# Substitutions in an antibody Fv against hemerythrin

The surface this antibody covers on hemerythrin from Ferrovibrio sp. takes in a short strand, the loop that follows it, one side of a helix and part of a second loop. It mixes greasy side chains with charged ones. All structures and binding outcomes here are computed, and none has been checked by experiment.

Target: MNSMTMCRCATLETIDVRFLAQGIRNALILGNTVRLMPGQAFLFVSDRDPKPFFYQLKNGFPGIFRWDYLGQGPDIWQICITRIAT

Starting Fv: VH: EVQLVESGGDLVKPGGSLKLSCAASGFTFRFYGMSWVRQTPDKRLEWVATINPAGDKTYYPDTVKGRFTISRDNAKNTLYLQMSSLKSEDTAMYYCTRAYYLTKYIGPLMTYWGQGTSVTVSS VL: NIMMTQSPSSLAVSAGEKVTMNCKSSQSLLYSKYNINLLAWYQQKPGQSPKLLIYWASNRYSGVPDRFTGSGSGTDFTLTISSVQTEDLAVYYCHQSSSSPPYTFGGGTKLEIK

A model of the two together, with the target as the first chain:
């Protein structure tokens, strides 16, 4: 079984942003994203689909990060962001 | 709306036991950590216990460790506090709280509080 | 264990006045990875349960009026009410939630309205 979404994020930090107002949540997710070293990933947990942030990464850092949905709601959204090894 | 309703508070003698319950509604209980916080008669607040969403990680201060057990039944949306070897110092209003933490490496914010259940330990 | 000290223990002011109350921790509450201070303020009105007011030292919880401001960092924190209203009659508690238990509260500051 091959899944591009399997396993890599399970070993790194998980950040729960469900409590946070959107501005704070965006700042924390972005801060963790830009601190990733090549090959590193982190997981975040949201109460809504963070699709706008996906486009923010795609447009601002094209080709640098990979976005994987590990849970797609309706109550809990789980996303793994990976920095692609060069 | 989030609701937390505590029950089971009573008058007990020193050395006695008591089990508190907290019925949770208005949110998906299994996705949230929970805590117990107590308020003593002099109005001081004391954190008593925290449990993670899965129920397999629990945390206590030394004042209650070994005497109190926090647990949860995610199928019944219910949080519990089993208290044993009760002392007069355990006399307090006990609050059920929903916990939030950014990561597993920091402690909880108590984002919602129930109305409390009163425990009196007296001879 | 991290000790939390609040001052003053009580104060009384007239409606419309500015109020400042302090919270000091025996250790730094800065979580440097995210540059957040793990300090919260809770408000308890007479006959009610505590309610979260401020989190991470300076962020107002949802529905908290703009007159409430949290500030400070490290070991020294302040709650300010810019123009006290009669409904602000309460005890205010600071609380630390750093990396290891116990997670401790200050002794509270009782605010009365003259």
């Amino acid at each position: 079984m091959n899944s591009m979404t399997m396993c890599r994020c399970a070993t790194l930090e998980t950040i729960d942003v469900r409590f946070l107002a959107q501005g704070i949540r965006n700042a924390l997710i972005l801060g963790n994203t830009v601190r990733l070293m090549p090959g590193q990933a982190f997981l975040f947990v949201s109460d809504r689909d963070p699709k706008p942030f996906f486009y923010q990464l795609k447009n601002g850092f094209p080709g640098i990060f990979r976005w994987d949905y590990l849970g797609q709601g309706p109550d809990i959204w789980q996303i793994c962001i990976t920095r692609i090894a060069t | 709306e989030v609701q937390l309703v505590e029950s089971g508070g009573d008058l007990v003698k020193p050395g006695g036991s008591l089990k508190l319950s907290c019925a949770a509604s208005g949110f998906t209980f299994r996705f949230y950590g929970m805590s117990w916080v107590r308020q003593t008669p002099d109005k001081r607040l004391e954190w008593v216990a925290t449990i993670n969403p899965a129920g397999d990680k629990t945390y206590y201060p030394d004042t209650v460790k070994g005497r109190f057990t926090i647990s949860r039944d995610n199928a019944k949306n219910t949080l519990y506090l089993q208290m044993s070897s009760l002392k007069s110092e355990d006399t307090a209003m006990y609050y059920c709280t929903r916990a939030y933490y950014l990561t597993k490496y920091i402690g909880p914010l108590m984002t919602y509080w129930g109305q409390g259940t009163s425990v009196t330990v007296s001879s | 264990n991290i000790m939390m000290t609040q001052s003053p223990s009580s104060l009384a002011v007239s409606a419309g006045e500015k109020v400042t109350m302090n919270c000091k921790s025996s250790q730094s509450l800065l979580y440097s990875k995210y540059n957040i201070n793990l300090l919260a303020w809770y408000q308890q009105k007479p006959g009610q349960s505590p309610k979260l007011l401020i989190y991470w030292a300076s962020n107002r919880y949802s529905g908290v009026p703009d007159r409430f401001t949290g500030s400070g960092s490290g070991t020294d924190f302040t709650l300010t009410i810019s123009s006290v209203q009669t409904e602000d009659l309460a005890v205010y508690y600071c609380h630390q939630s750093s990396s290891s238990p116990p997670y401790t509260f200050g002794g509270g500051t009782k605010l009365e309205i003259k």

Numbering runs sequentially along each chain. Antibody residues are marked VH or VL, and unmarked residues belong to the target. Each mutant is built on and compared with the reference, the best design so far.

## VH T28S/Y105T

VH T28, in CDR-H1, hydrogen-bonds to target D75, while VH Y105, in CDR-H3, makes no lasting contact. Does this mutant send predicted binding up, down or nowhere?

Up, and it becomes the reference. Serine keeps the bond and also nestles against D75, VH T105 stays clear of the target, and VH T103 gains a hydrogen bond to E13. A smaller hydroxyl side chain may fit better beside the aspartate, though either substitution could be responsible.

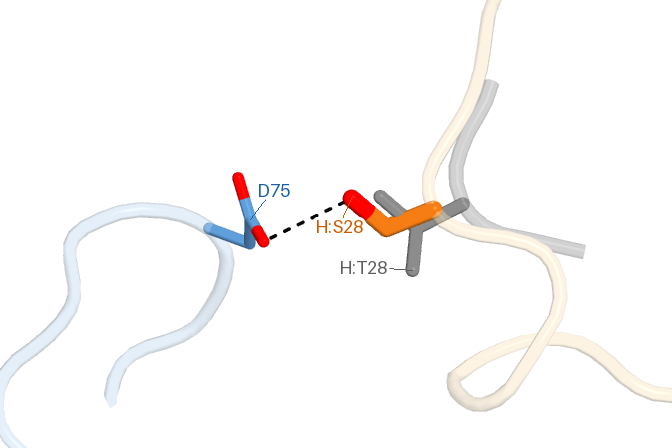
VH T28S beside D75, with the old side chain gray, the new one orange and target residues blue. Throughout, dashed lines are the polar contacts of just the one model drawn; a bond that most other predictions lack is treated as absent in the text.

## VH P53E/Y100H

VH P53, in CDR-H2, has no steady contact. VH Y100, in CDR-H3, bonds to the D16 backbone and rests on D16 and F19. Is this a better, worse or equivalent binder?

A better one, by prediction, and both substitutions carry forward. Histidine keeps the tyrosine's contacts, and glutamate grazes R18. VL Y55 gains a bond to the A21 backbone, VL Y34 reaches I15 and VL W56 reaches I24, although VH T103 loses its new bond. The smaller ring may let VL settle closer.

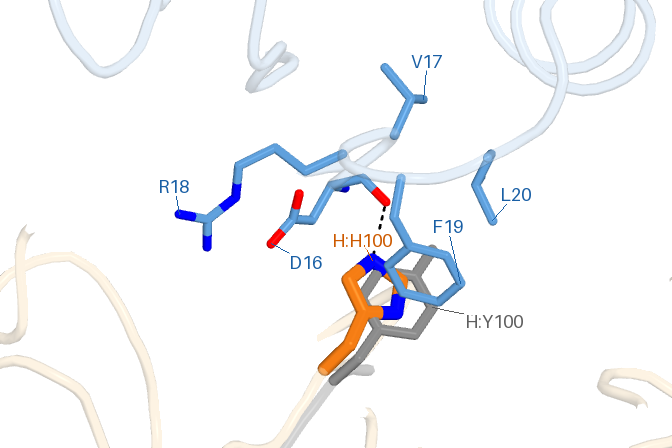
VH Y100H with target residues D16 to L20.

## VH L109T/VL Y61K

In the reference, VH L109 in CDR-H3 has no steady contact, and VL Y61 in CDR-L2 only brushes F19. What happens to the thermodynamic favourability of binding?

It is predicted to rise, making this the reference. VH T109 stays off the target, but VL K61 lies against F19, presumably through its hydrocarbon stem. VL L52 also meets F19 and VH H100 meets L20, suggesting a snugger fit around this loop.

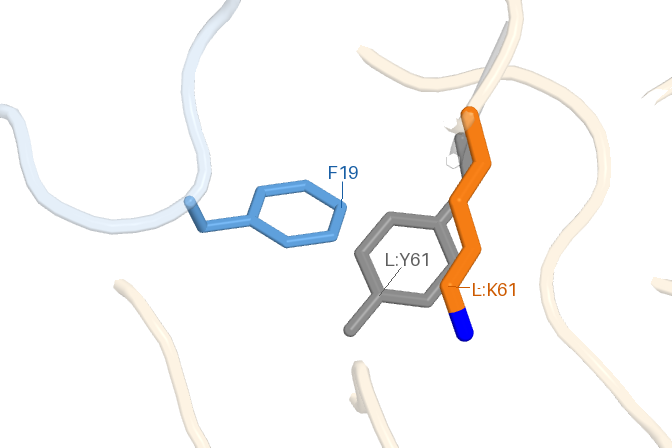
VL Y61K next to target F19.

## VH Y32W/T111F

VH Y32, in CDR-H1, leans on R18, and VH T111, in CDR-H3, on F19. Would enlarging both be a step backward?

Yes, predicted binding worsens greatly. Both new rings touch F19, and tryptophan retains R18, but VL L52 and VL Y55 lose F19 and VH H100 loses L20. The added bulk probably displaces existing partners.

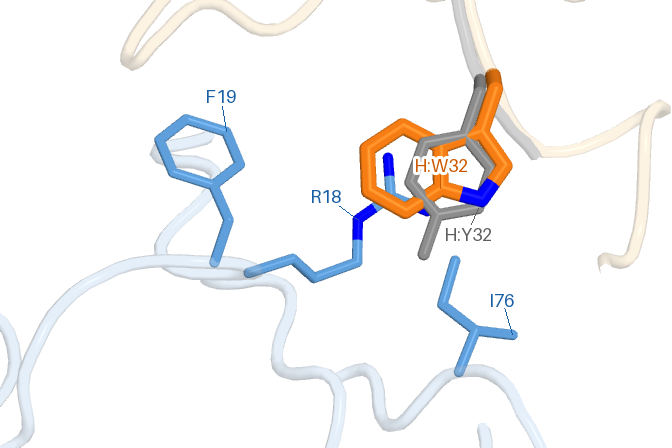
VH Y32W with target R18, F19 and I76.

## VH H100Y/VL Y34V

VH H100 now bonds to the backbone at D16 and R18 and touches F19 and L20. VL Y34, in CDR-L1, bonds to E13 and N32 and lies against both, as well as I15 and L28. Is this mutant a stronger or weaker candidate?

Far weaker, the prediction suggests. The restored tyrosine keeps the D16 bond but lacks the one to R18. Valine touches only L28, and VL Y55 and VL W56 lose I24. Valine's short reach and missing hydroxyl plausibly explain much of the drop.

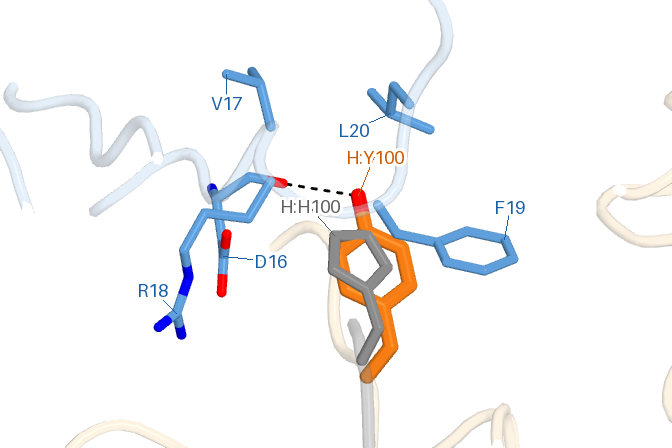
VH H100Y with target residues D16 to L20.

## VH H100D/VL K33H

VH H100 holds the backbone at D16 and R18, while VL K33, in CDR-L1, forms a salt bridge with E13. Up, down or flat for binding?

Sharply down, as modelled. Aspartate touches only F19, and the new histidine merely skims E13, N32 and R35. The backbone bonds and salt bridge vanish together, likely because aspartate cannot donate a hydrogen bond and histidine is shorter than lysine and mostly uncharged.

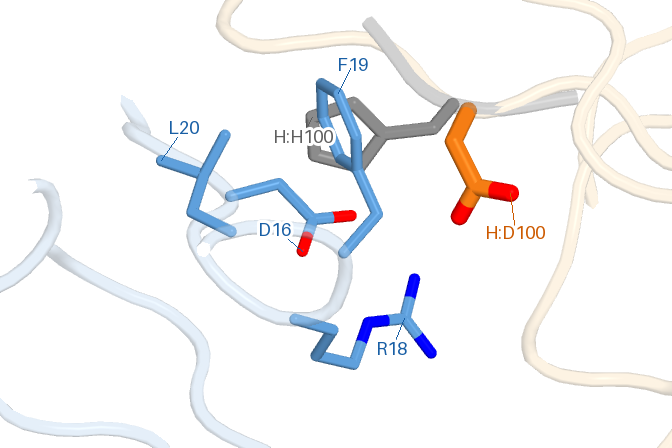
VH H100D with target D16, R18, F19 and L20.

## VH Y32L/VL Y34F

VH Y32 rests on R18, and VL Y34 bonds to E13 and N32. Better, worse or equivalent without these tyrosines?

A worse binder is predicted. Phenylalanine keeps I15, L28 and N32 but loses both hydrogen bonds, so the hydroxyl may matter. Leucine touches R18 and F19, while F19 gains VH R98 and loses VH T111, VL L52 and VL Y55. That rearrangement could also be costly.

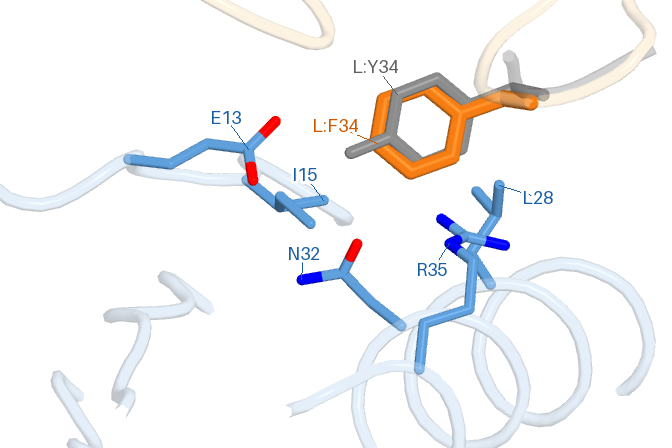
VL Y34F with target E13, I15, L28, N32 and R35.

## VH H100M/VL K61Y

VH H100 bonds to the target backbone, and it shares F19 with VL K61. How is the favourability of binding affected?

Computed favourability goes down. Methionine lies against R18 and F19 without the backbone bonds, the returning tyrosine hardly reaches F19, and VL L52 loses it. Greasy contact seems a poor replacement for hydrogen bonding, though the reversion may share the blame.

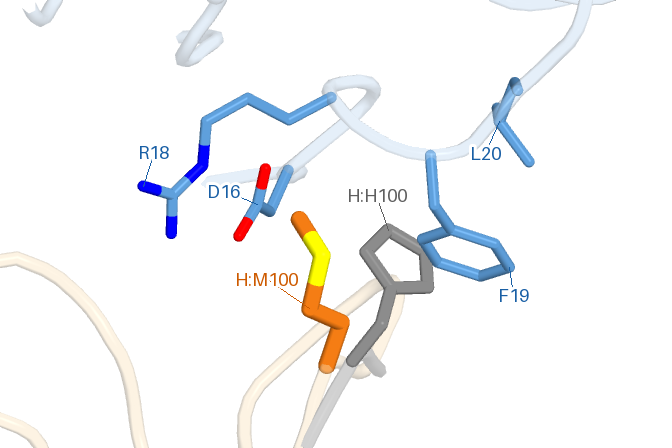
VH H100M with target D16, R18, F19 and L20.

## VH L102Q/VL Y55V

VH L102, in CDR-H3, covers I15 and L28 and pairs backbone to backbone with D16. Framework residue VL Y55 covers F19, L20 and I24 and bonds to the A21 backbone. Is this mutant a step backward?

Yes, a large one in predicted binding. No reliable bound arrangement emerges, so new contacts cannot be read. Adding polarity at one hydrophobic site and removing a ring from another may strip away too much.

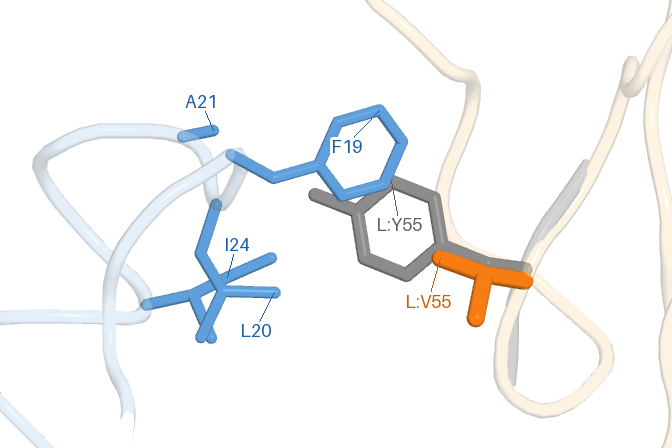
VL Y55V, laid onto the reference pose, with target F19, L20, A21 and I24.

## VH H100V/VL K33F

VH H100 supplies backbone bonds, and VL K33 pairs with E13. Do hydrophobic replacements make a stronger or weaker candidate?

Much weaker, according to the prediction. Valine touches only F19, phenylalanine rests on R35, and VH E53 ends up near the like-charged D16. Neither replacement can reproduce the lost polar interactions, which probably explains the decline.

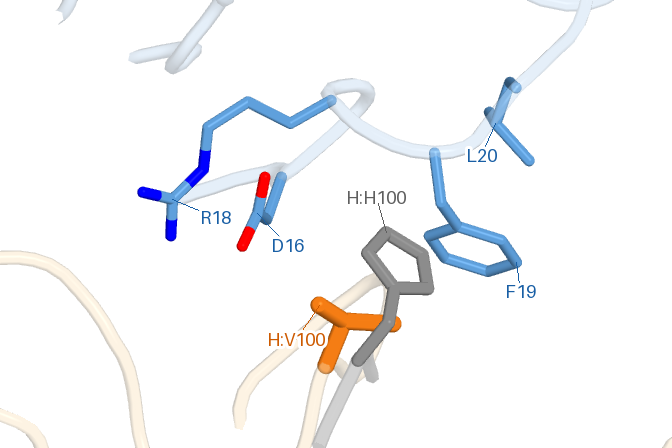
VH H100V with target D16, R18, F19 and L20.

## VL Y34I/Y55R

VL Y34 spans E13, I15, L28 and N32, while VL Y55 spans F19, L20, A21 and I24. Does binding go up, go down or stay flat?

Predicted binding goes far down, and the complex is too uncertain to assign contacts. Isoleucine lacks a hydroxyl and arginine brings charge to a greasy patch, so either could be at fault.

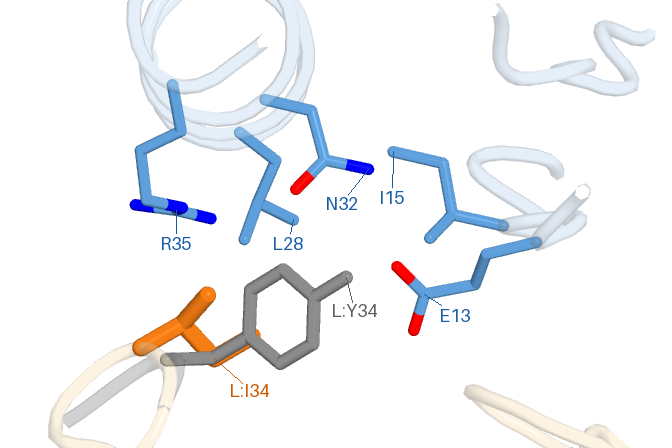
VL Y34I, laid onto the reference pose, with target E13, I15, L28, N32 and R35.

## VH S28Y/H100E

VH S28 bonds to D75, and VH H100 to the backbone at D16 and R18. How does this mutant rate: better, worse or equivalent?

It is predicted to be a far worse binder, with no trustworthy placement on the target. Tyrosine may crowd D75, and glutamate would put a negative charge near D16, but both explanations are conjecture.

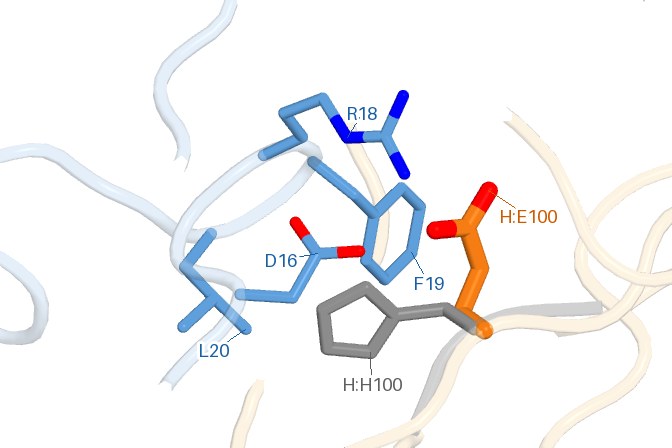
VH H100E, laid onto the reference pose, with target D16, R18, F19 and L20.

## VH F31L/L102F

VH F31, in CDR-H1, touches D75 and I76 and bonds through its backbone to R18. VH L102 covers I15 and L28 and pairs with the D16 backbone. Does the swap alter how favourable binding is?

It is essentially unaffected in the prediction, so the reference stays. All these contacts survive, probably because both side chains remain hydrophobic and the bonds come from the main chain.

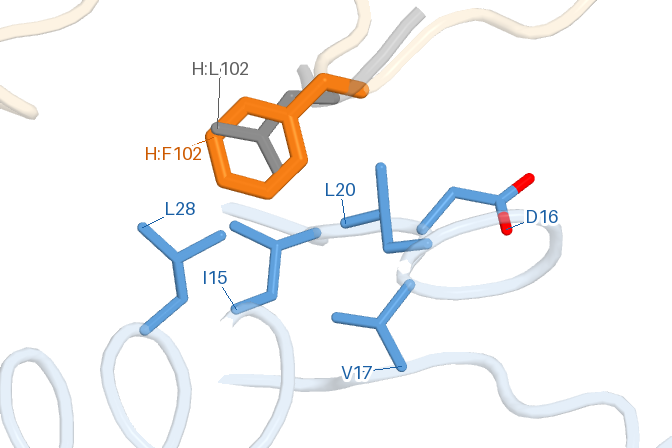
VH L102F with target I15, D16, V17, L20 and L28.

## VH S28E/T103S

VH S28 bonds to D75, and VH T103, in CDR-H3, rests on E13. Would this pair set the binder back?

Yes, modelled binding worsens. Glutamate still touches D75 but trades the hydrogen bond for likely charge repulsion. Serine only grazes E13, T14 and I15, perhaps for want of threonine's methyl group.

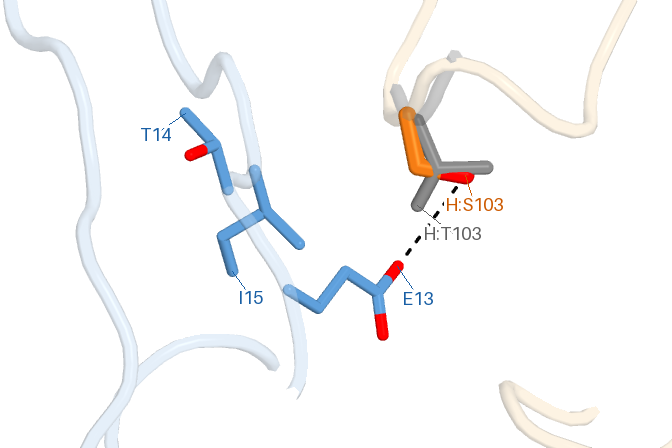
VH T103S with target E13, T14 and I15.

## VH T103I/VL Y55S

VH T103 touches E13, while VL Y55 covers F19, L20 and I24 and bonds to A21. Stronger candidate or weaker?

Far weaker, the modelling indicates. Serine makes no lasting contact, isoleucine shifts to I15, and VH L102 exchanges I15 for L20. VL W56 also loses I24. Removing the tyrosine ring probably leaves the hydrophobic patch poorly covered.

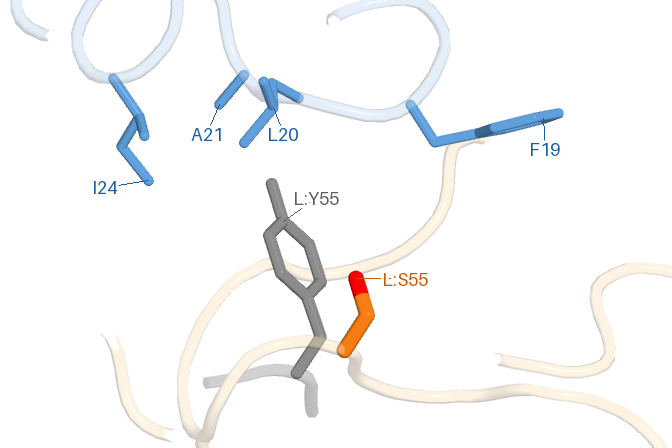
VL Y55S with target F19, L20, A21 and I24.

## VH F31L/Y32I

VH F31 touches D75 and I76 and bonds to R18, on which VH Y32 rests. Is binding up, down or flat?

Down, by prediction. Leucine keeps its predecessor's contacts, but isoleucine scarcely reaches R18 and VH S28 sits less closely against D75. Since VH F31L was tolerated in another pairing, VH Y32I is the likelier cause.

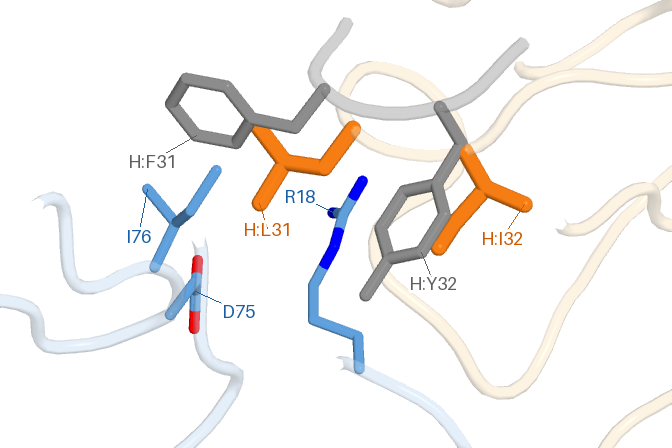
VH F31L/Y32I with target R18, D75 and I76.

## The resulting design

The best design overall carries VH T28S/P53E/Y100H/Y105T/L109T and VL Y61K. It is predicted to bind far better than the starting Fv, with a confidently modelled interface.

Final Fv: VH: EVQLVESGGDLVKPGGSLKLSCAASGFSFRFYGMSWVRQTPDKRLEWVATINEAGDKTYYPDTVKGRFTISRDNAKNTLYLQMSSLKSEDTAMYYCTRAHYLTKTIGPTMTYWGQGTSVTVSS VL: NIMMTQSPSSLAVSAGEKVTMNCKSSQSLLYSKYNINLLAWYQQKPGQSPKLLIYWASNRKSGVPDRFTGSGSGTDFTLTISSVQTEDLAVYYCHQSSSSPPYTFGGGTKLEIK

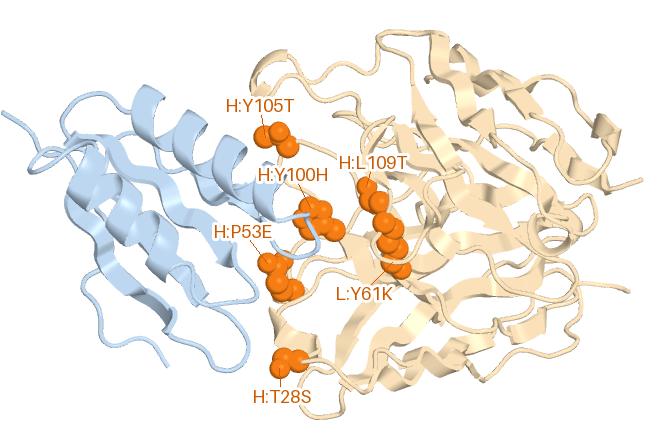
The final complex, with the target pale blue, the binder pale orange and the side chains that differ from the start as orange spheres.

## What does this target want from a binder?

Because substitutions came in pairs, preferences at single positions are inferences. The predictions favor covering the hydrophobic patch of I15, F19, L20, I24 and L28 with tyrosine at VL 55 and leucine or phenylalanine at VH 102, supported by VL L52, VL W56 and VL K61.

They also favor well-placed polar partners: histidine at VH 100 for the backbone at D16 and R18, lysine at VL 33 for E13, tyrosine at VL 34 for E13 and N32, and a small hydroxyl at VH 28 for D75. Tyrosine at VH 32 and threonine at VH 103 look worth keeping, while VH 31 appears to accept leucine or phenylalanine.

They disfavor extra bulk around F19, acidic side chains at VH 28 or VH 100, the loss of either tyrosine at VL 34 or VL 55, and trading hydrogen bonds or the salt bridge for hydrophobic contact alone.